# A nanobody on the helical face of an Erwinia XRE regulator

The nanobody covers a mostly helical surface of an XRE-family transcriptional regulator from Erwinia, where the N-terminal helix and the C-terminal residues present hydrophobic side chains among charged ones. Structures and outcomes alike are computed, with each binding effect judged from a model's assessment of the interface and none measured.

Target, possibly one domain of the protein: MKTLLQVYFGKRVALLRKDKHLTQEALAEACDLNRTYLSGLETGKRNPSLSTISKLAKALGIQMKEIFI

Starting nanobody: EVQLVESGGGLVQPGGSLRLSCAASGRTSNVELMGWYRQAPGKGRELVAGILPDDGTTGYADSVKGRFTISRDNAKNTLYLQMNSLRPEDTAVYYCAFSIMLRRGGRIRDYRYWGQGTLVTVSS

Folding the sequences together gives this model.
Amino acid sequence: MKTLLQVYFGKRVALLRKDKHLTQEALAEACDLNRTYLSGLETGKRNPSLSTISKLAKALGIQMKEIFI
Amino acid sequence: EVQLVESGGGLVQPGGSLRLSCAASGRTSNVELMGWYRQAPGKGRELVAGILPDDGTTGYADSVKGRFTISRDNAKNTLYLQMNSLRPEDTAVYYCAFSIMLRRGGRIRDYRYWGQGTLVTVSS
């Protein structure tokens, strides 16, 4: 279940980032994240903290509830 | 729009097996997550098995891991749940759901479509 949810979340982050025409570097900088970490997150290889999820939601202009299944 | 119809529920003894089917019709090209959920009497609805259509990644709740298998047949547009080694605590209404992410009004929105459910009863 965790791997499924991480991959689903990562795909959602990538889609929302691209819809705003942001590079991974730009989004990572806005969230105080390493770009390599963000790349891994978007491919489902990272288990982000609630704090990291919250920063991503703010930067992407969505509510936290829009991220969860 | 997507319509989902579950089938295959019924009464089975502990240790038995059932195979649930979810026939999908309508627009299924934008589905990001397909899942089986269950709701026992007096409890909330929980995700028990999911699959990502893009890459085939699957996930299972700890309570069903090793006993349940989610699969799909793209040609028939059908999602399956093979349930083995059934226990009384698996008794629930089982729902399939498709989650779709679409751009509407300049923003990405989540839509989730549900079937009507199929009852599984595991009892002696």

Numbering is sequential along each chain, without an antibody scheme. Each step mutates the nanobody and is compared with the working design, the best so far.

## CDR3 and the target's C-terminal end

The first step, p.Asp110Ala, gives a much better predicted binder and becomes the working design. Asp110 only grazes target Tyr8, Arg12 and Glu66, whereas alanine packs against Glu66 and Ile69. Removing a carboxylate beside Glu66 plausibly relieves repulsion. Elsewhere, binder Glu32 gains a salt bridge to target Arg12, Leu52 reaches target Lys11 and Met101 reaches target Leu16, although Leu33 leaves target Leu4.

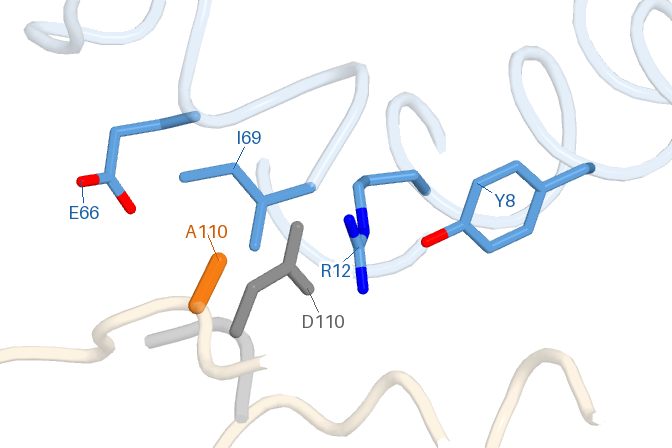
The p.Asp110Ala site, with the old side chain gray, the new one orange, and target Tyr8, Arg12, Glu66 and Ile69 blue. In every panel, a dashed line is a polar contact in that particular model; the discussion ignores those that don't recur across predictions.

With p.Ser99Pro, also in CDR3, the nanobody is a much poorer predicted binder. Serine hardly meets target Tyr8 and Ile69. Proline does pack on Tyr8, but binder Leu52 loses target Lys11 and Ala110 loses target Ile69. The ring may distort the base of the loop.

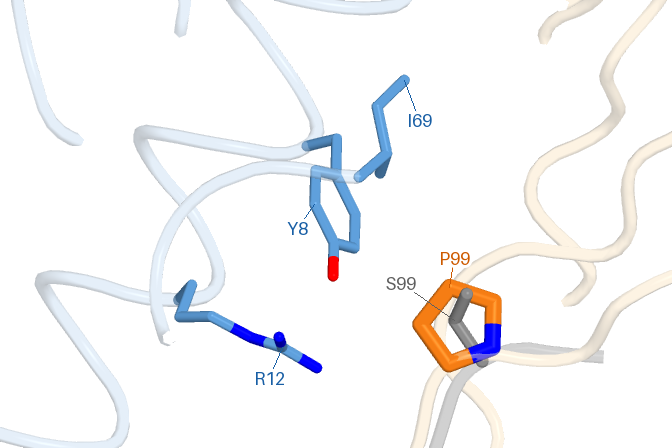
The p.Ser99Pro site with target Tyr8, Arg12 and Ile69.

Next, p.Arg112Leu makes a poorer predicted binder. Arginine lies against target Ile69 and hydrogen-bonds to the backbone of Phe68, while leucine finds no stable partner. A shorter, uncharged side chain seems ill suited to this end of the target.

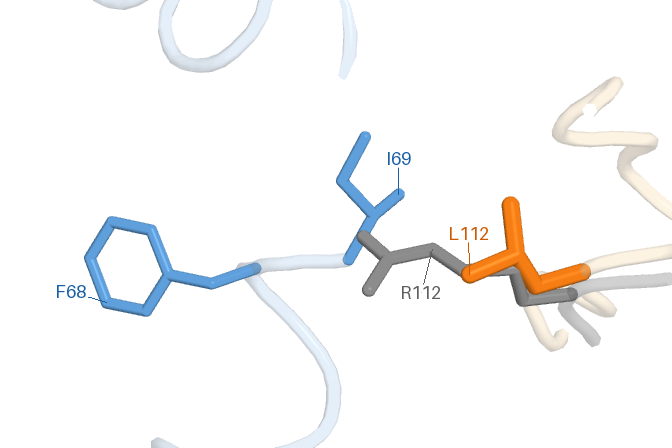
The p.Arg112Leu site with target Phe68 and Ile69.

## CDR1 and CDR3 around target Tyr8

In CDR1, p.Leu33Glu yields a far poorer predicted binder. Leucine packs on target Tyr8, and the glutamate variant has no reliably modelled pose. Burying a charge against that aromatic ring is probably costly.

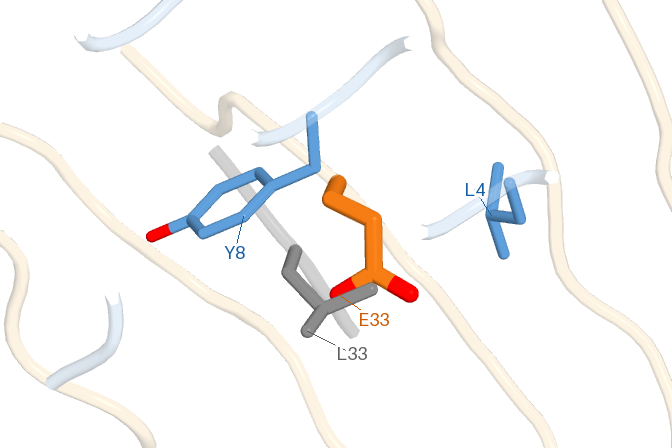
The p.Leu33Glu site with target Leu4 and Tyr8.

At the same position, p.Leu33Phe is a poorer predicted binder. Phenylalanine keeps target Tyr8 and adds Ile69, but binder Ala110 loses target Glu66 and Ile69, and Met101 loses target Leu16. The larger ring may gain its contact by displacing CDR3.

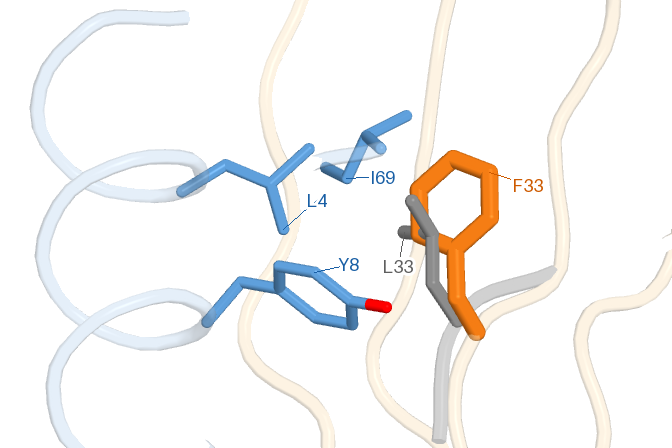
The p.Leu33Phe site with target Leu4, Tyr8 and Ile69.

Back in CDR3, p.Ser99Tyr produces a poorer predicted binder. Tyrosine packs on target Ile69, which serine only brushes, yet binder Glu32 loses target Tyr8 and Arg12, and Met101 loses target Leu16. Filling this space apparently disturbs the neighbours.

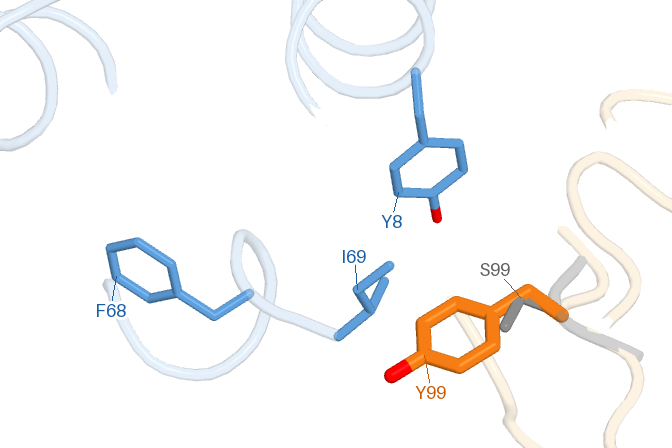
The p.Ser99Tyr site with target Tyr8, Phe68 and Ile69.

## The edge at target Phe68 and Ile69

The p.Arg112Trp variant is a poorer predicted binder. Tryptophan preserves the packing on target Ile69 but not the hydrogen bond to Phe68, and binder Ala110 and Met101 lose contacts too. Hydrophobic cover of Ile69 seems insufficient by itself.

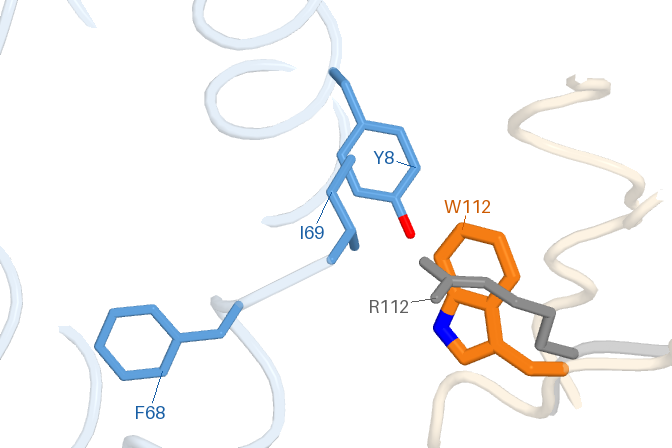
The p.Arg112Trp site with target Tyr8, Phe68 and Ile69.

With p.Arg112Lys, the nanobody is about as good a predicted binder as before, and the working design keeps arginine. Lysine packs on target Ile69 without the Phe68 hydrogen bond, so that bond looks dispensable. Arginine and lysine share a flexible chain and a positive charge that leucine and tryptophan lack, which may suit the target's C-terminal end.

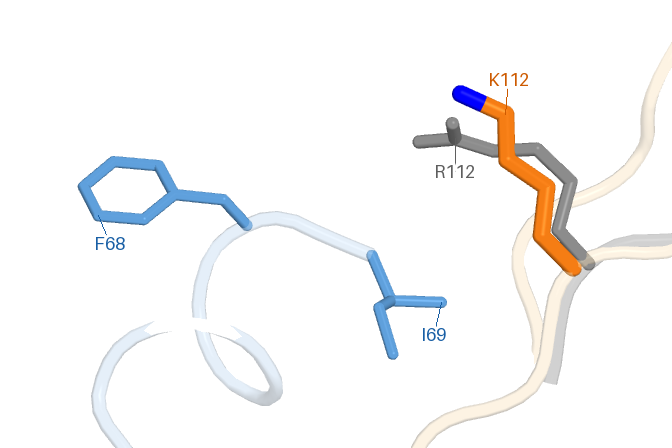
The p.Arg112Lys site with target Phe68 and Ile69.

## CDR2 and CDR3 along the N-terminal helix

In CDR2, p.Thr58Pro leads to a much poorer predicted binder. Both residues merely skim target Leu4, but binder Thr57 now loses target Leu4 and Leu52 loses target Lys11. Proline restricts the backbone and lacks an amide hydrogen, so it may misplace those neighbours.

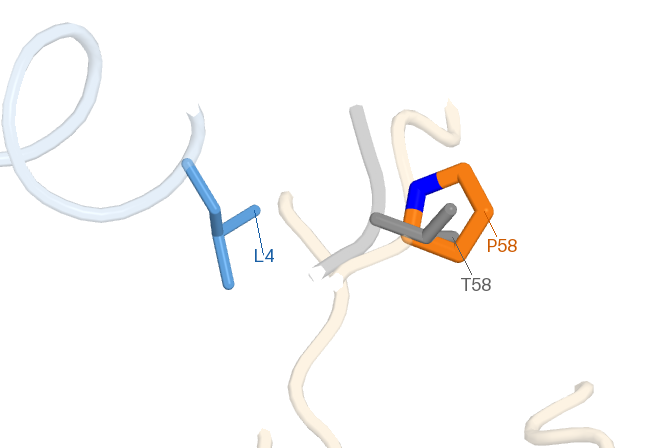
The p.Thr58Pro site with target Leu4.

The CDR3 mutation p.Ile100Leu gives a better predicted binder and is carried forward. Either side chain makes only marginal contact with target Arg12, so the contacts do not explain the gain.

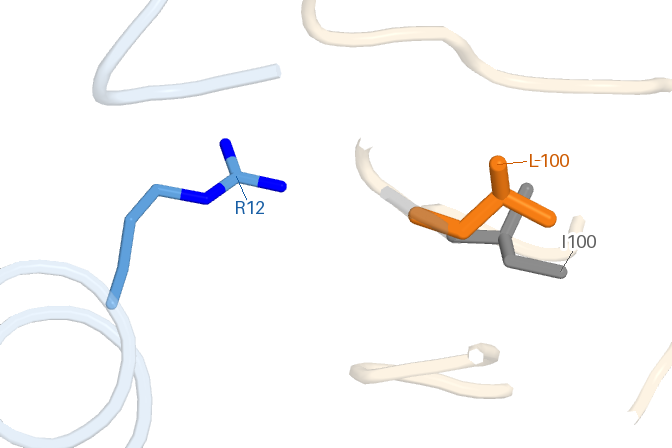
The p.Ile100Leu site with target Arg12.

Next door, p.Ser99Thr is a far poorer predicted binder. Threonine still grazes target Tyr8 but no longer Ile69, while binder Ala110 loses target Glu66 and Ile69, and Met101 loses target Leu16. Since one added methyl fares worse than tyrosine, bulk cannot be the whole story. The results at position 99 suggest that serine supports a particular CDR3 shape.

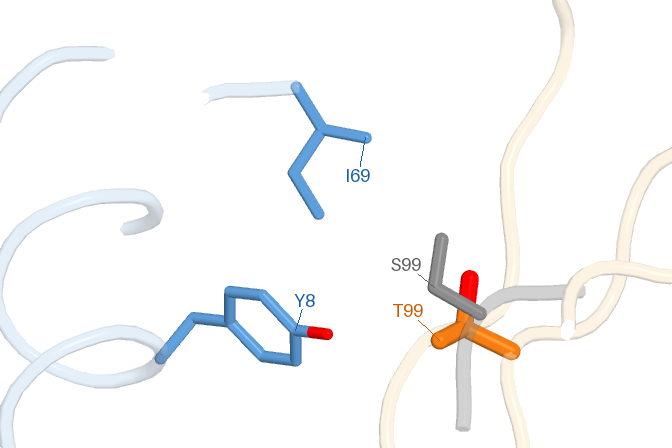
The p.Ser99Thr site with target Tyr8 and Ile69.

A much poorer predicted binder results from p.Met101Tyr. Methionine lies across target Arg12, Leu15 and Leu16. Tyrosine keeps Arg12 and Leu15 and adds a hydrogen bond to Arg12, but misses Leu16. Further along CDR3, Ile108 also loses target Leu16, and Arg109 and Ala110 lose target Glu66. A flexible, nonpolar chain probably fits this patch better than a rigid ring.

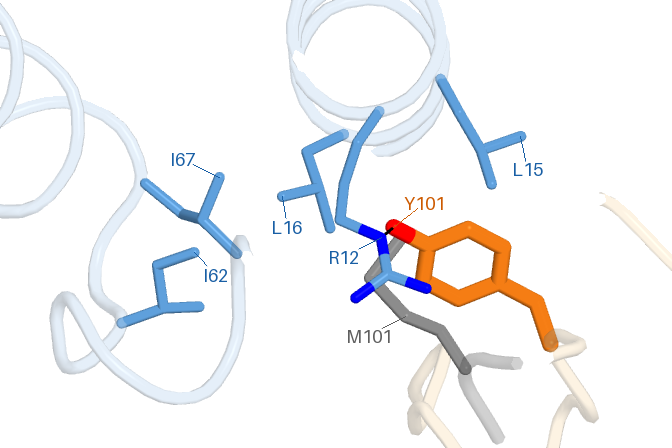
The p.Met101Tyr site with target Arg12, Leu15, Leu16, Ile62 and Ile67.

In CDR2, p.Gly59Leu makes a far poorer predicted binder. Glycine sits in faint contact with target Met1 and Leu4, and with leucine the complex cannot be placed with confidence. There may be no room for so large a side chain.

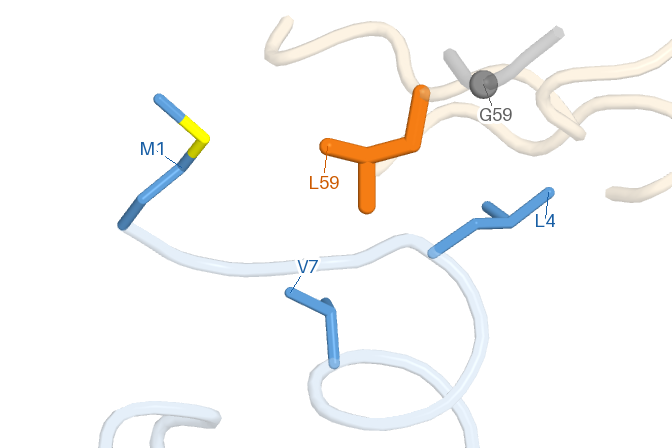
The p.Gly59Leu site with target Met1, Leu4 and Val7.

The p.Leu52Tyr variant, also in CDR2, is a much poorer predicted binder. Leucine nestles among target Leu4, Val7, Tyr8 and Lys11, on successive turns of the helix. No dependable pose emerges with tyrosine, which is likely too long for this niche.

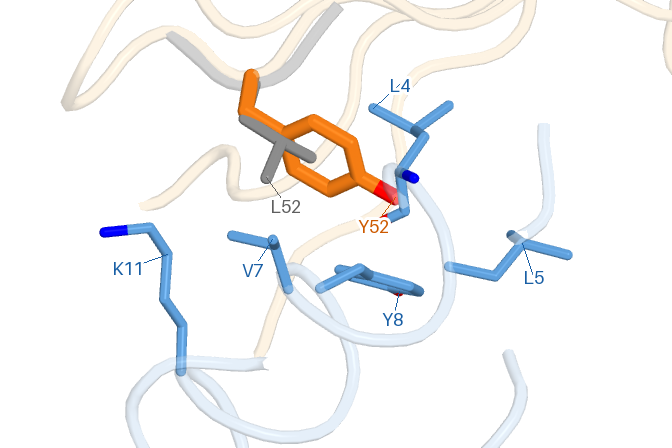
The p.Leu52Tyr variant laid onto the earlier design's pose, with target Leu4, Leu5, Val7, Tyr8 and Lys11.

## CDR1 and CDR2 beside target Arg12 and Leu4

In CDR1, p.Glu32Asp gives a better predicted binder and joins the working design. Glutamate packs on target Tyr8 and forms a salt bridge with Arg12, whereas aspartate keeps only the bridge. The shorter chain may pay less to be held in place, though the contacts alone do not account for the improvement.

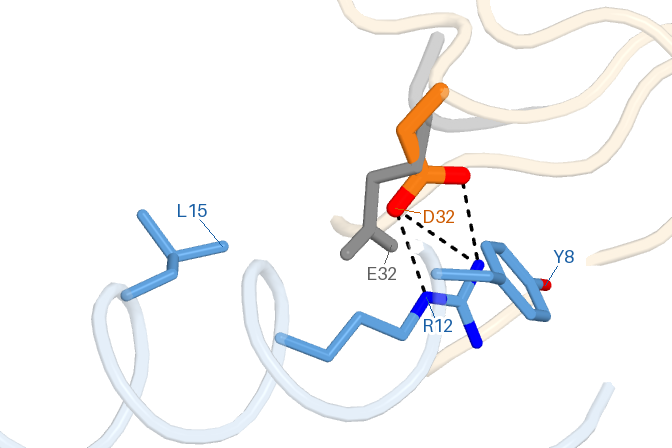
The p.Glu32Asp site with target Tyr8, Arg12 and Leu15.

With p.Ile51Val in CDR2, the nanobody is an essentially equivalent predicted binder, and isoleucine stays. Both residues scarcely reach target Leu4, so the missing carbon probably matters little to the interface.

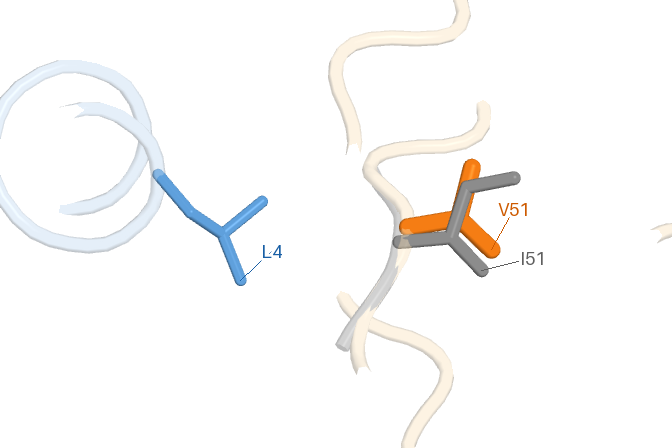
The p.Ile51Val site with target Leu4.

## The whole interface

The best design combines p.Glu32Asp, p.Ile100Leu and p.Asp110Ala. It is a much better predicted binder than the starting nanobody, with a confidently modelled interface.

Final nanobody: EVQLVESGGGLVQPGGSLRLSCAASGRTSNVDLMGWYRQAPGKGRELVAGILPDDGTTGYADSVKGRFTISRDNAKNTLYLQMNSLRPEDTAVYYCAFSLMLRRGGRIRAYRYWGQGTLVTVSS

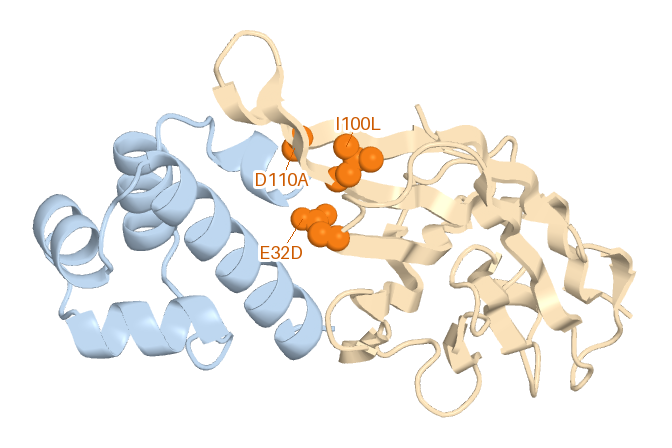
The final complex, with the target pale blue, the binder pale orange and the side chains that differ from the start as orange spheres.

The predictions favor moderately sized, nonpolar side chains against the target's N-terminal helix: binder Leu33 on Tyr8, Leu52 among Leu4, Val7, Tyr8 and Lys11, and Met101 across Arg12, Leu15 and Leu16. At the target's C-terminal end, they favor a small, neutral residue at binder position 110, against Glu66 and Ile69, and arginine or lysine at 112.

Complementary charges surround this packing, with aspartate preferred to glutamate at binder position 32, opposite target Arg12. The model also pairs binder Asp54 and Asp55 with target Lys11, Arg103 with target Asp19, and Arg109 with target Glu66, although no step tests these.

Away from the main contacts, the predictions favor keeping binder Ser99, Thr58 and Gly59, with leucine at 100. They disfavor acids at 33 and 110, proline at 58 and 99, and aromatic rings at 33, 52, 99, 101 and 112, where a new contact often comes at the expense of existing ones.